# A minibinder against a plant HIT domain-containing protein

An isoleucine followed by a proline, in a loop, marks this site on a HIT domain-containing protein from land plants. More isoleucines lie nearby, along with a lysine and an aspartate. The binder has 72 residues and meets the site with two helices. All structures and binding outcomes here are computed, not measured.

Target sequence: MAVTSSSTLLLRNLSTVGRIAQSVRANSRIFSTGEMIRALPRIASPRSISSTRAAHNEEAAAKAASDTGAPTIFDKIIAKEIPSDIVYEDENVLAFRDINPQAPVHVLVIPKLRDGLTTLGKAEPRHIEVLGQLLHASKIVAEKEGIVDGFRVVINNGAEGCQSVYHLHLHVLGGRQMKWPPG

Starting binder: DEERRQARQILDYLFKAVARFLKNGNSEKARRALEILIEYARSHGFREEFREKLVELLADHGDLRELLDELR

Co-folded model of the target and the binder:
Amino acid sequence: MAVTSSSTLLLRNLSTVGRIAQSVRANSRIFSTGEMIRALPRIASPRSISSTRAAHNEEAAAKAASDTGAPTIFDKIIAKEIPSDIVYEDENVLAFRDINPQAPVHVLVIPKLRDGLTTLGKAEPRHIEVLGQLLHASKIVAEKEGIVDGFRVVINNGAEGCQSVYHLHLHVLGGRQMKWPPG
Amino acid sequence: DEERRQARQILDYLFKAVARFLKNGNSEKARRALEILIEYARSHGFREEFREKLVELLADHGDLRELLDELR
């Protein structure tokens, strides 16, 4: 039995081909991870000084905001009084791009009728249907944006949750590797 | 007070919207958002603050800078 019959064993060691495929996956991770982490100021992530400053500004905006029940900028967006990039709309739900995106895809999903939903914490049993509609719309948004293989839905609640607009809204985030833990 | 804080929040949103539409090359939406921002800043007493911020934002957008005359 000569050592030259080892060519079959070399083909088995070419399960290294699977390792080459792993290297290709690693490269795609690099593309999606490095640039986008800095765009999520509400999520505790590694930051440069400018990202740290942006995170402080968003926290300050959240602390300055209050839940008075008064109309918000989202009422003007719903009424089409302020331009926005609408991604999805039906009778009950509006989805539009965040003007300060924290990921390559960042879409806000909101109920068109606030019905006292200034925060998620104000939800009552009568809101179960619209909450389901909002989650379903978030899935539709992910399909439209081509991110169904990986996205995150976030609801910020109250000042410590960094909520700055007191009209319930879901963040749909994707287009990059989402990190764990989320905050 | 609360009313002044809300007005500032709305204006800050409009400022970011102008910046975002310009970055995305959406000149029509950028102009529309800017016109609304200017009217709101005038009617709520934020003329000077937002004129100063907009001068820098619109440095490379001379056609839009003409609208800042409304904030003098």
């Amino acid at each position: 039995m000569a050592v030259t019959s080892s060519s079959t064993l070399l083909l088995r060691n070419l399960s290294t081909v699977g390792r080459i495929a792993q290297s290709v996956r690693a490269n795609s991770r690099i593309f999606s991870t490095g640039e986008m982490i800095r765009a999520l100021p509400r999520i505790a992530s590694p930051r440069s000084i400018s990202s740290t400053r942006a995170a402080h500004n968003e926290e300050a905006a959240a602390k300055a905001a209050s839940d008075t029940g008064a109309p918000t900028i989202f009422d003007k967006i719903i009424a089409k009084e302020i331009p926005s990039d609408i991604v999805y709309e039906d009778e009950n739900v509006l989805a539009f791009r965040d003007i300060n995106p924290q990921a390559p895809v960042h879409v806000l999903v909101i109920p068109k009728l606030r019905d006292g939903l200034t925060t998620l914490g104000k939800a009552e049993p009568r809101h179960i249907e619209v909450l389901g509609q909002l989650l379903h719309a978030s899935k539709i948004v992910a399909e439209k944006e081509g991110i169904v293989d990986g996205f995150r839905v976030v609801i910020n609640n109250g000042a410590e949750g960094c909520q700055s607009v007191y009209h319930l809204h879901l963040h749909v985030l994707g287009g990059r590797q989402m990190k764990w833990p989320p905050g | 007070d609360e009313e002044r804080r809300q007005a500032r929040q709305i204006l800050d949103y409009l400022f970011k919207a102008v910046a975002r539409f310009l970055k995305n090359g959406n000149s029509e939406k950028a102009r529309r958002a800017l016109e609304i921002l200017i009217e709101y800043a005038r009617s709520h007493g934020f003329r000077e603050e937002f004129r100063e911020k907009l001068v820098e934002l619109l440095a490379d957008h001379g056609d839009l800078r003409e609208l800042l005359d409304e904030l003098r």

At the start, the binder's first helix lays Ile10, Tyr13 and Leu14 against target Ile73, Ile77, Ile82 and Ile99, while its Arg20 and Phe21 reach the loop prolines. The second helix follows the target loop from Ile82 to Asp85. Each mutant is made from, and compared with, the working design, meaning the best so far.

1. R20K/F21L is worth a look, because it is predicted to impair binding severely. In the first helix, Arg20 lies against target Ile99 and Pro101, and Phe21 against Pro83 and Ser84. Lysine only grazes Ile99, and leucine finds no lasting partner. The binder moves, its Lys16 reaches target Asn100, and its Lys29 loses Pro83, Ser84 and Asp85. Either mutation could be responsible.

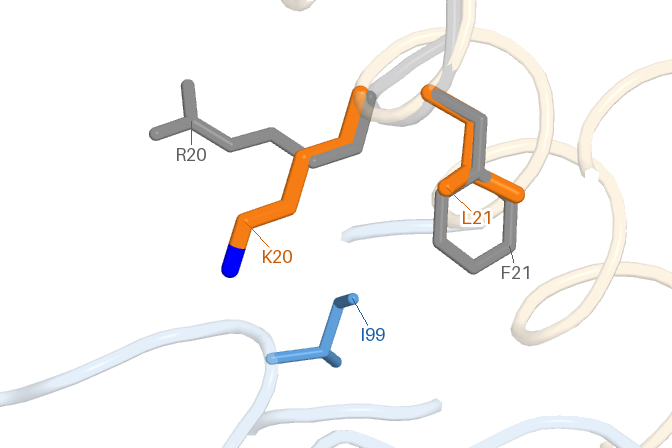
R20K/F21L near target Ile99, with the old binder overlaid on the new pose, old side chains gray, new ones orange and target residues blue. Each close-up shows one of several predicted models, with close polar atoms joined by dashes; the discussion ignores those that don't recur across predictions.

2. The I36H variant is one to drop, with weaker predicted binding. Ile36, in the second helix, rests on target Ile82. Histidine keeps that contact, adds Glu81 and hydrogen-bonds to its backbone. The added bond may not repay placing a polar ring against a hydrophobic side chain.

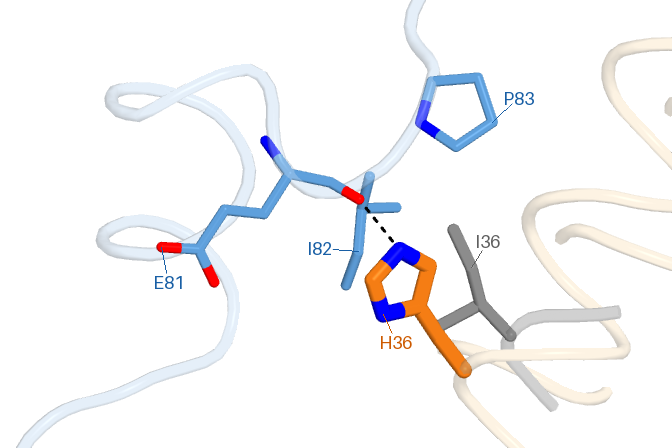
I36H with target Glu81, Ile82 and Pro83.

3. The binder is changed by K23E, and what follows is better predicted binding. Lys23, in the first helix, has no stable target contact, and glutamate only brushes target Gly18 and Ala21 as the binder resettles. These contacts do not explain the gain, though the charge reversal may suit an arginine-rich target. K23E enters the working design.

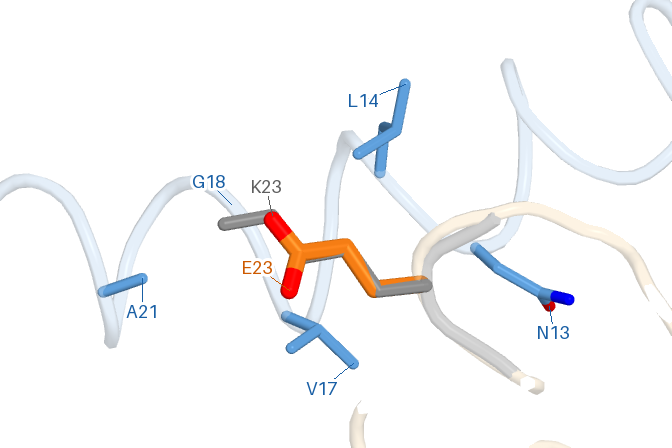
K23E near target Val17, Gly18 and Ala21, with the old binder overlaid on the new pose.

4. If you make Y13M, predicted binding goes down sharply. Tyr13, in the first helix, sits among target Ile73, Ile77, Ile82 and Ile99. With methionine, the binder cannot be placed reliably. A flexible hydrophobic chain seems a poor substitute for a flat ring here.

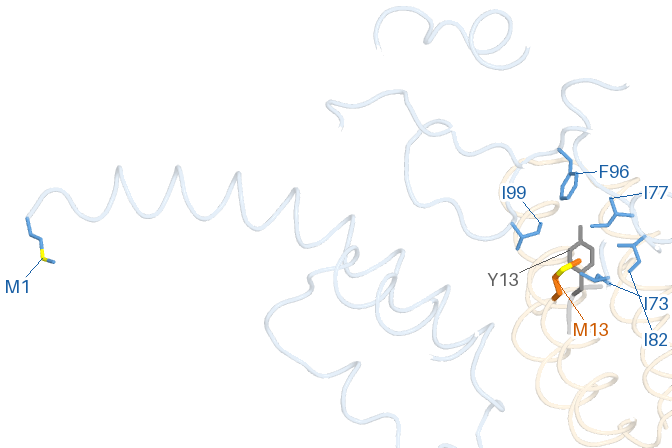
Y13M among target Ile73, Ile77, Ile82 and Ile99.

5. Predicted binding after Y13H is on par with that of the working design. The smaller ring keeps target Ile73 and Ile99 but gives up Ile77 and Ile82. Taken with methionine, this suggests that ring shape matters more than hydrophobicity alone. Tyr13 stays.

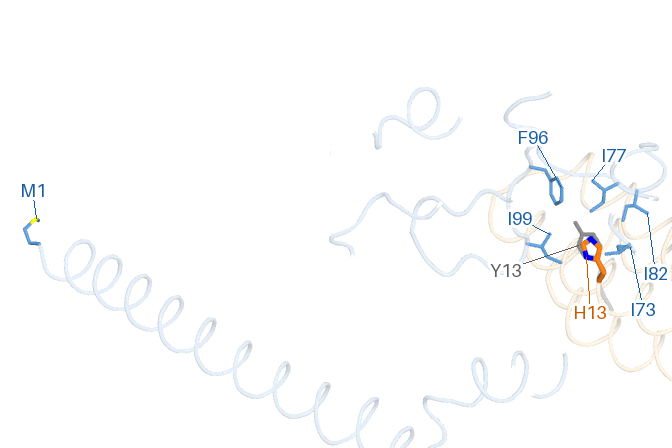
Y13H among target Ile73, Ile77, Ile82 and Ile99.

6. F21K/E23L merits a look, because it greatly impairs modelled binding. It removes the ring lying on target Pro83 and Ser84, along with the recently gained glutamate, and no dependable arrangement emerges. Losing aromatic packing against proline is a plausible cause, but the mutations are not separated.

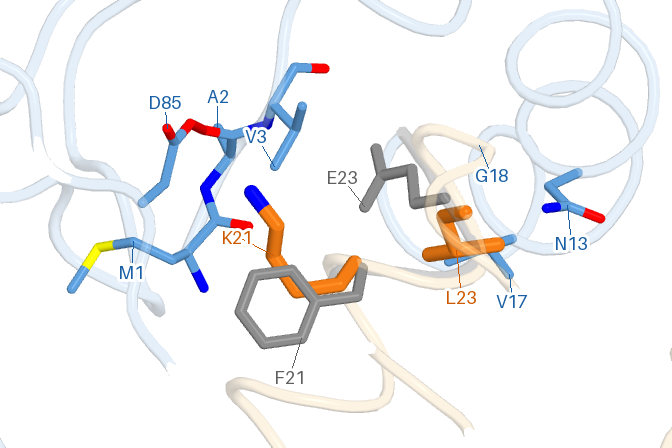
F21K/E23L overlaid on the earlier design's pose, near target Val17, Gly18 and Asp85.

7. The I10L/A19G variant is a keeper, predicted to bind better. In the first helix, Ile10 touches target Ile73 and Lys76, and leucine holds both while also reaching Ile82. Branching farther from the backbone may fit this patch better. Position 19 has no lasting contact as alanine or glycine, yet an indirect effect remains possible. Both mutations are carried forward.

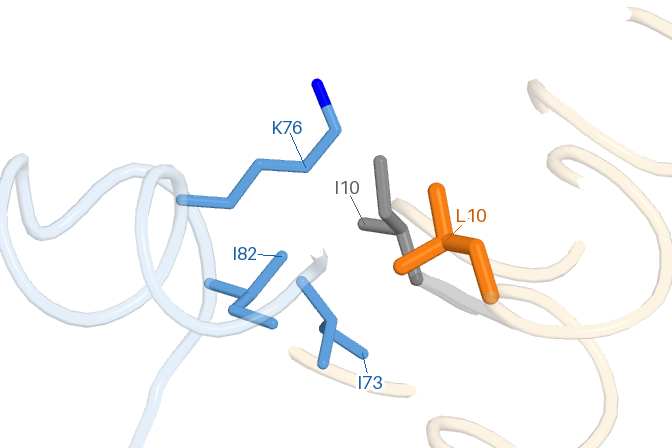
I10L with target Ile73, Lys76 and Ile82.

8. The binder is changed by L10E/I36M, and the computed result is a large impairment. Glu10 keeps target Ile73 and forms a salt bridge with Lys76, but loses Ile82. Met36 retains Ile82 and adds Glu81. Putting a carboxylate among isoleucines may cost more than the salt bridge returns, though methionine could share the blame.

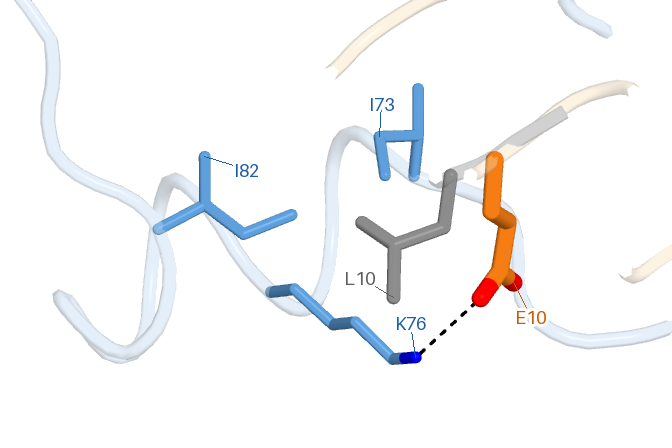
L10E with target Ile73, Lys76 and Ile82.

9. If you make R20L/I36S, expected binding falls steeply. Leu20 trades arginine's contact with target Pro101 for Ile99, which binder Lys16 no longer touches. Ser36 loses Ile82 and only skims Glu81. Both side chains are smaller, probably leaving the loops less well covered.

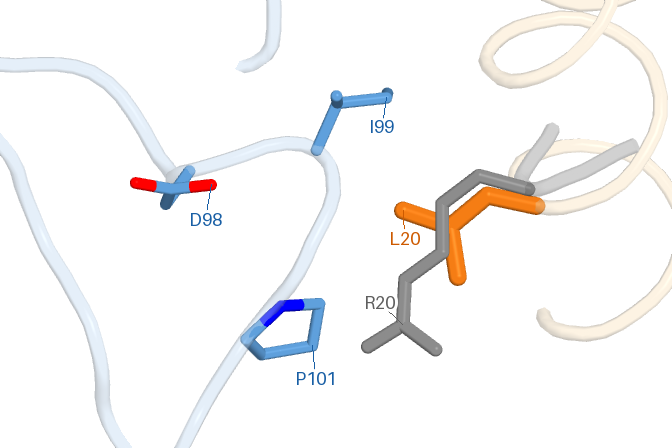
R20L with target Asp98, Ile99 and Pro101.

10. Predicted binding after L10I/R20V is worse than that of the working design. Ile10 keeps only target Lys76, and Val20 meets Ile99 instead of Pro101. As the binder moves, its Tyr40 gains a hydrogen bond to Lys76. However, its Lys29, Ala33 and Ile36 lose the Asp85 salt bridge, Pro83 and Ile82, respectively. Changes in the first helix appear to loosen the second.

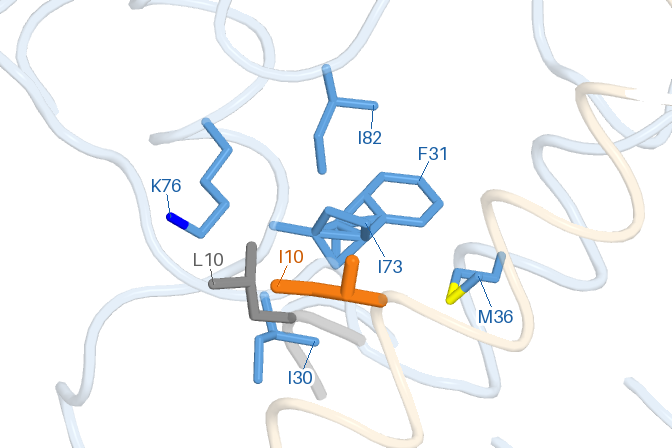
L10I with target Ile73, Lys76 and Ile82.

11. L10K/R20L is of interest, because it is predicted to weaken binding greatly. Leu10 rests on target Ile73, Lys76 and Ile82, and Arg20 on Pro101, whereas the mutant has no trustworthy placement. Lysine would bring a positive charge into a hydrophobic patch beside Lys76, although losing arginine may matter too.

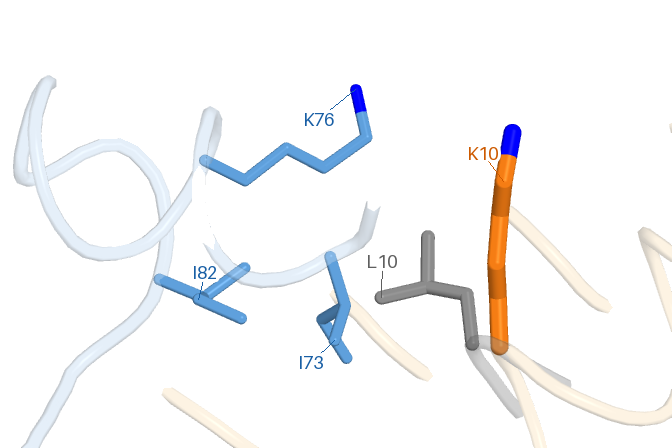
L10K overlaid on the earlier design's pose, with target Ile73, Lys76 and Ile82.

12. The L10N/N24S variant is dropped, with poorer modelled binding. Asn10 keeps target Ile73 but loses Lys76 and Ile82. Farther along the helix, Ser24 gives up asparagine's faint contact with Asp85. The binder adopts a different orientation, perhaps because a small amide cannot replace leucine's nonpolar surface.

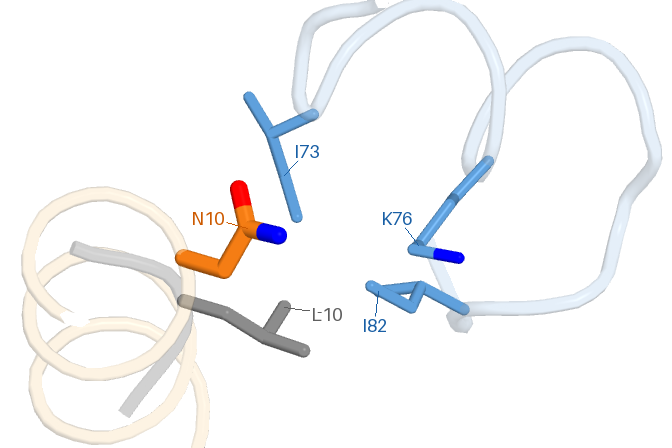
L10N with target Ile73, Lys76 and Ile82.

13. The binder is changed by L14V, and predicted binding suffers. Both residues touch target Ile82 from the first helix, so the contacts alone give no explanation. Valine is shorter and less suited to helices, which may loosen the fit.

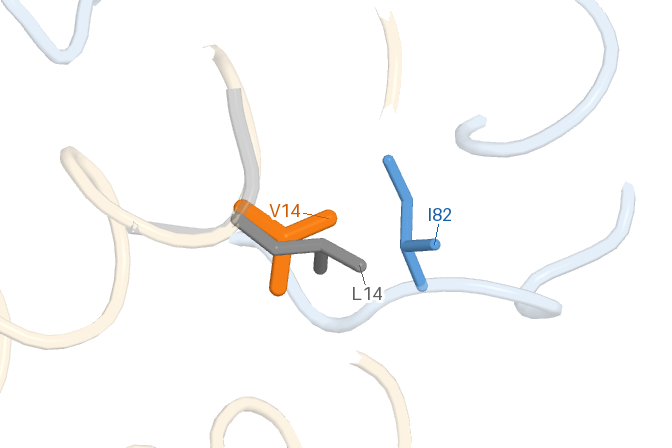
L14V beside target Ile82, with the old binder overlaid on the new pose.

14. If you make A33I/Y40V in the second helix, computed binding goes down. Ile33 touches target Pro83 as alanine does, while Val40 loses tyrosine's light contact with Lys76. Binder Leu10 also loses Ile82, and Tyr13 loses Ile77 and Ile82. Extra bulk at position 33 may lever the first helix away, but neither mutation is tested alone.

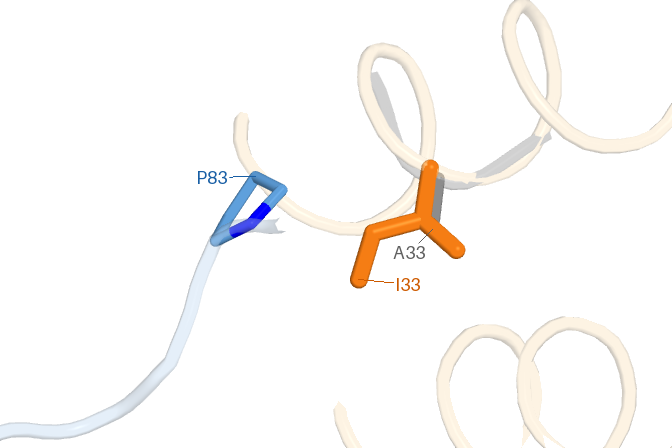
A33I beside target Pro83, with the old binder overlaid on the new pose.

15. Predicted binding after F21K/K29R is far below that of the working design. Phe21 covers target Pro83, Ser84 and Asp85. Lys29, in the second helix, leans on Pro83, hydrogen-bonds to the Ser84 backbone and forms a salt bridge with Asp85. The mutant yields no reliable complex. Since arginine preserves the charge, suspicion again falls on the lost ring.

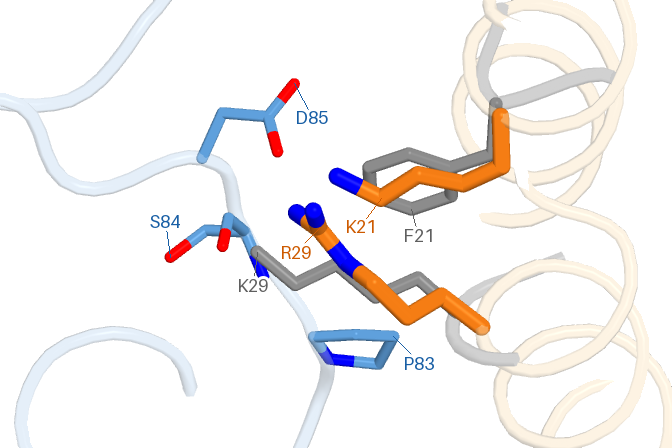
F21K/K29R overlaid on the earlier design's pose, with target Pro83, Ser84 and Asp85.

16. K16Q/A33S is worth a look, because it improves predicted binding. In the first helix, Gln16 keeps lysine's contact with target Ile99 and adds a hydrogen bond to Arg53. Binder Glu23 now forms a salt bridge with Arg53 as well, while Ser33 touches Pro83 more lightly than alanine. Removing a positive charge may let Arg53 approach, though serine's share is unknown. Both mutations are kept.

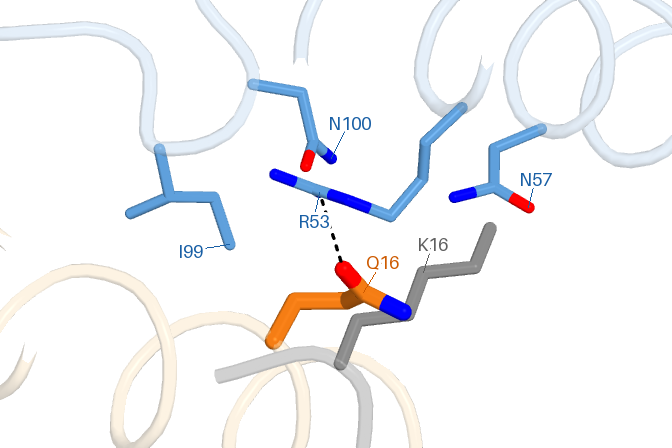
K16Q with target Arg53, Asn57, Ile99 and Asn100.

The best design carries I10L/K16Q/A19G/K23E/A33S. It is predicted to bind far better than the starting binder, and its interface is modelled with confidence.

Final binder: DEERRQARQLLDYLFQAVGRFLENGNSEKARRSLEILIEYARSHGFREEFREKLVELLADHGDLRELLDELR

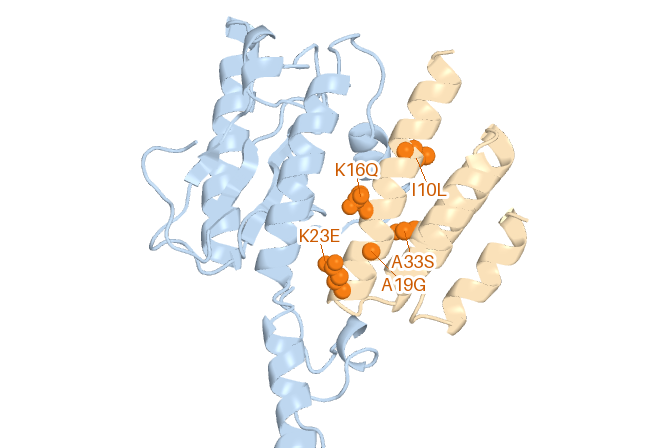
The final complex, with the target pale blue, the binder pale orange and side chains that differ from the start as orange spheres.

The predictions favor nonpolar cover for the target's isoleucines. That means leucine at binder positions 10 and 14, isoleucine at 36, and a ring at 13, where histidine does about as well as tyrosine. Along the loops, they favor keeping Phe21 on target Pro83 and Ser84, Lys29 against Ser84 and Asp85, Arg20 reaching Pro101, and a small residue at 33. Near target Arg53, they favor a neutral hydrogen-bond acceptor at 16 and an acid at 23.

They disfavor methionine at 13, valine at 14 and histidine at 36. Charged or polar residues at 10, shorter ones at 20 and loss of the ring at 21 also fare poorly, although that evidence comes from paired mutations. In these models, a new hydrogen bond or salt bridge is no assurance of a gain when it brings a polar group among the isoleucines.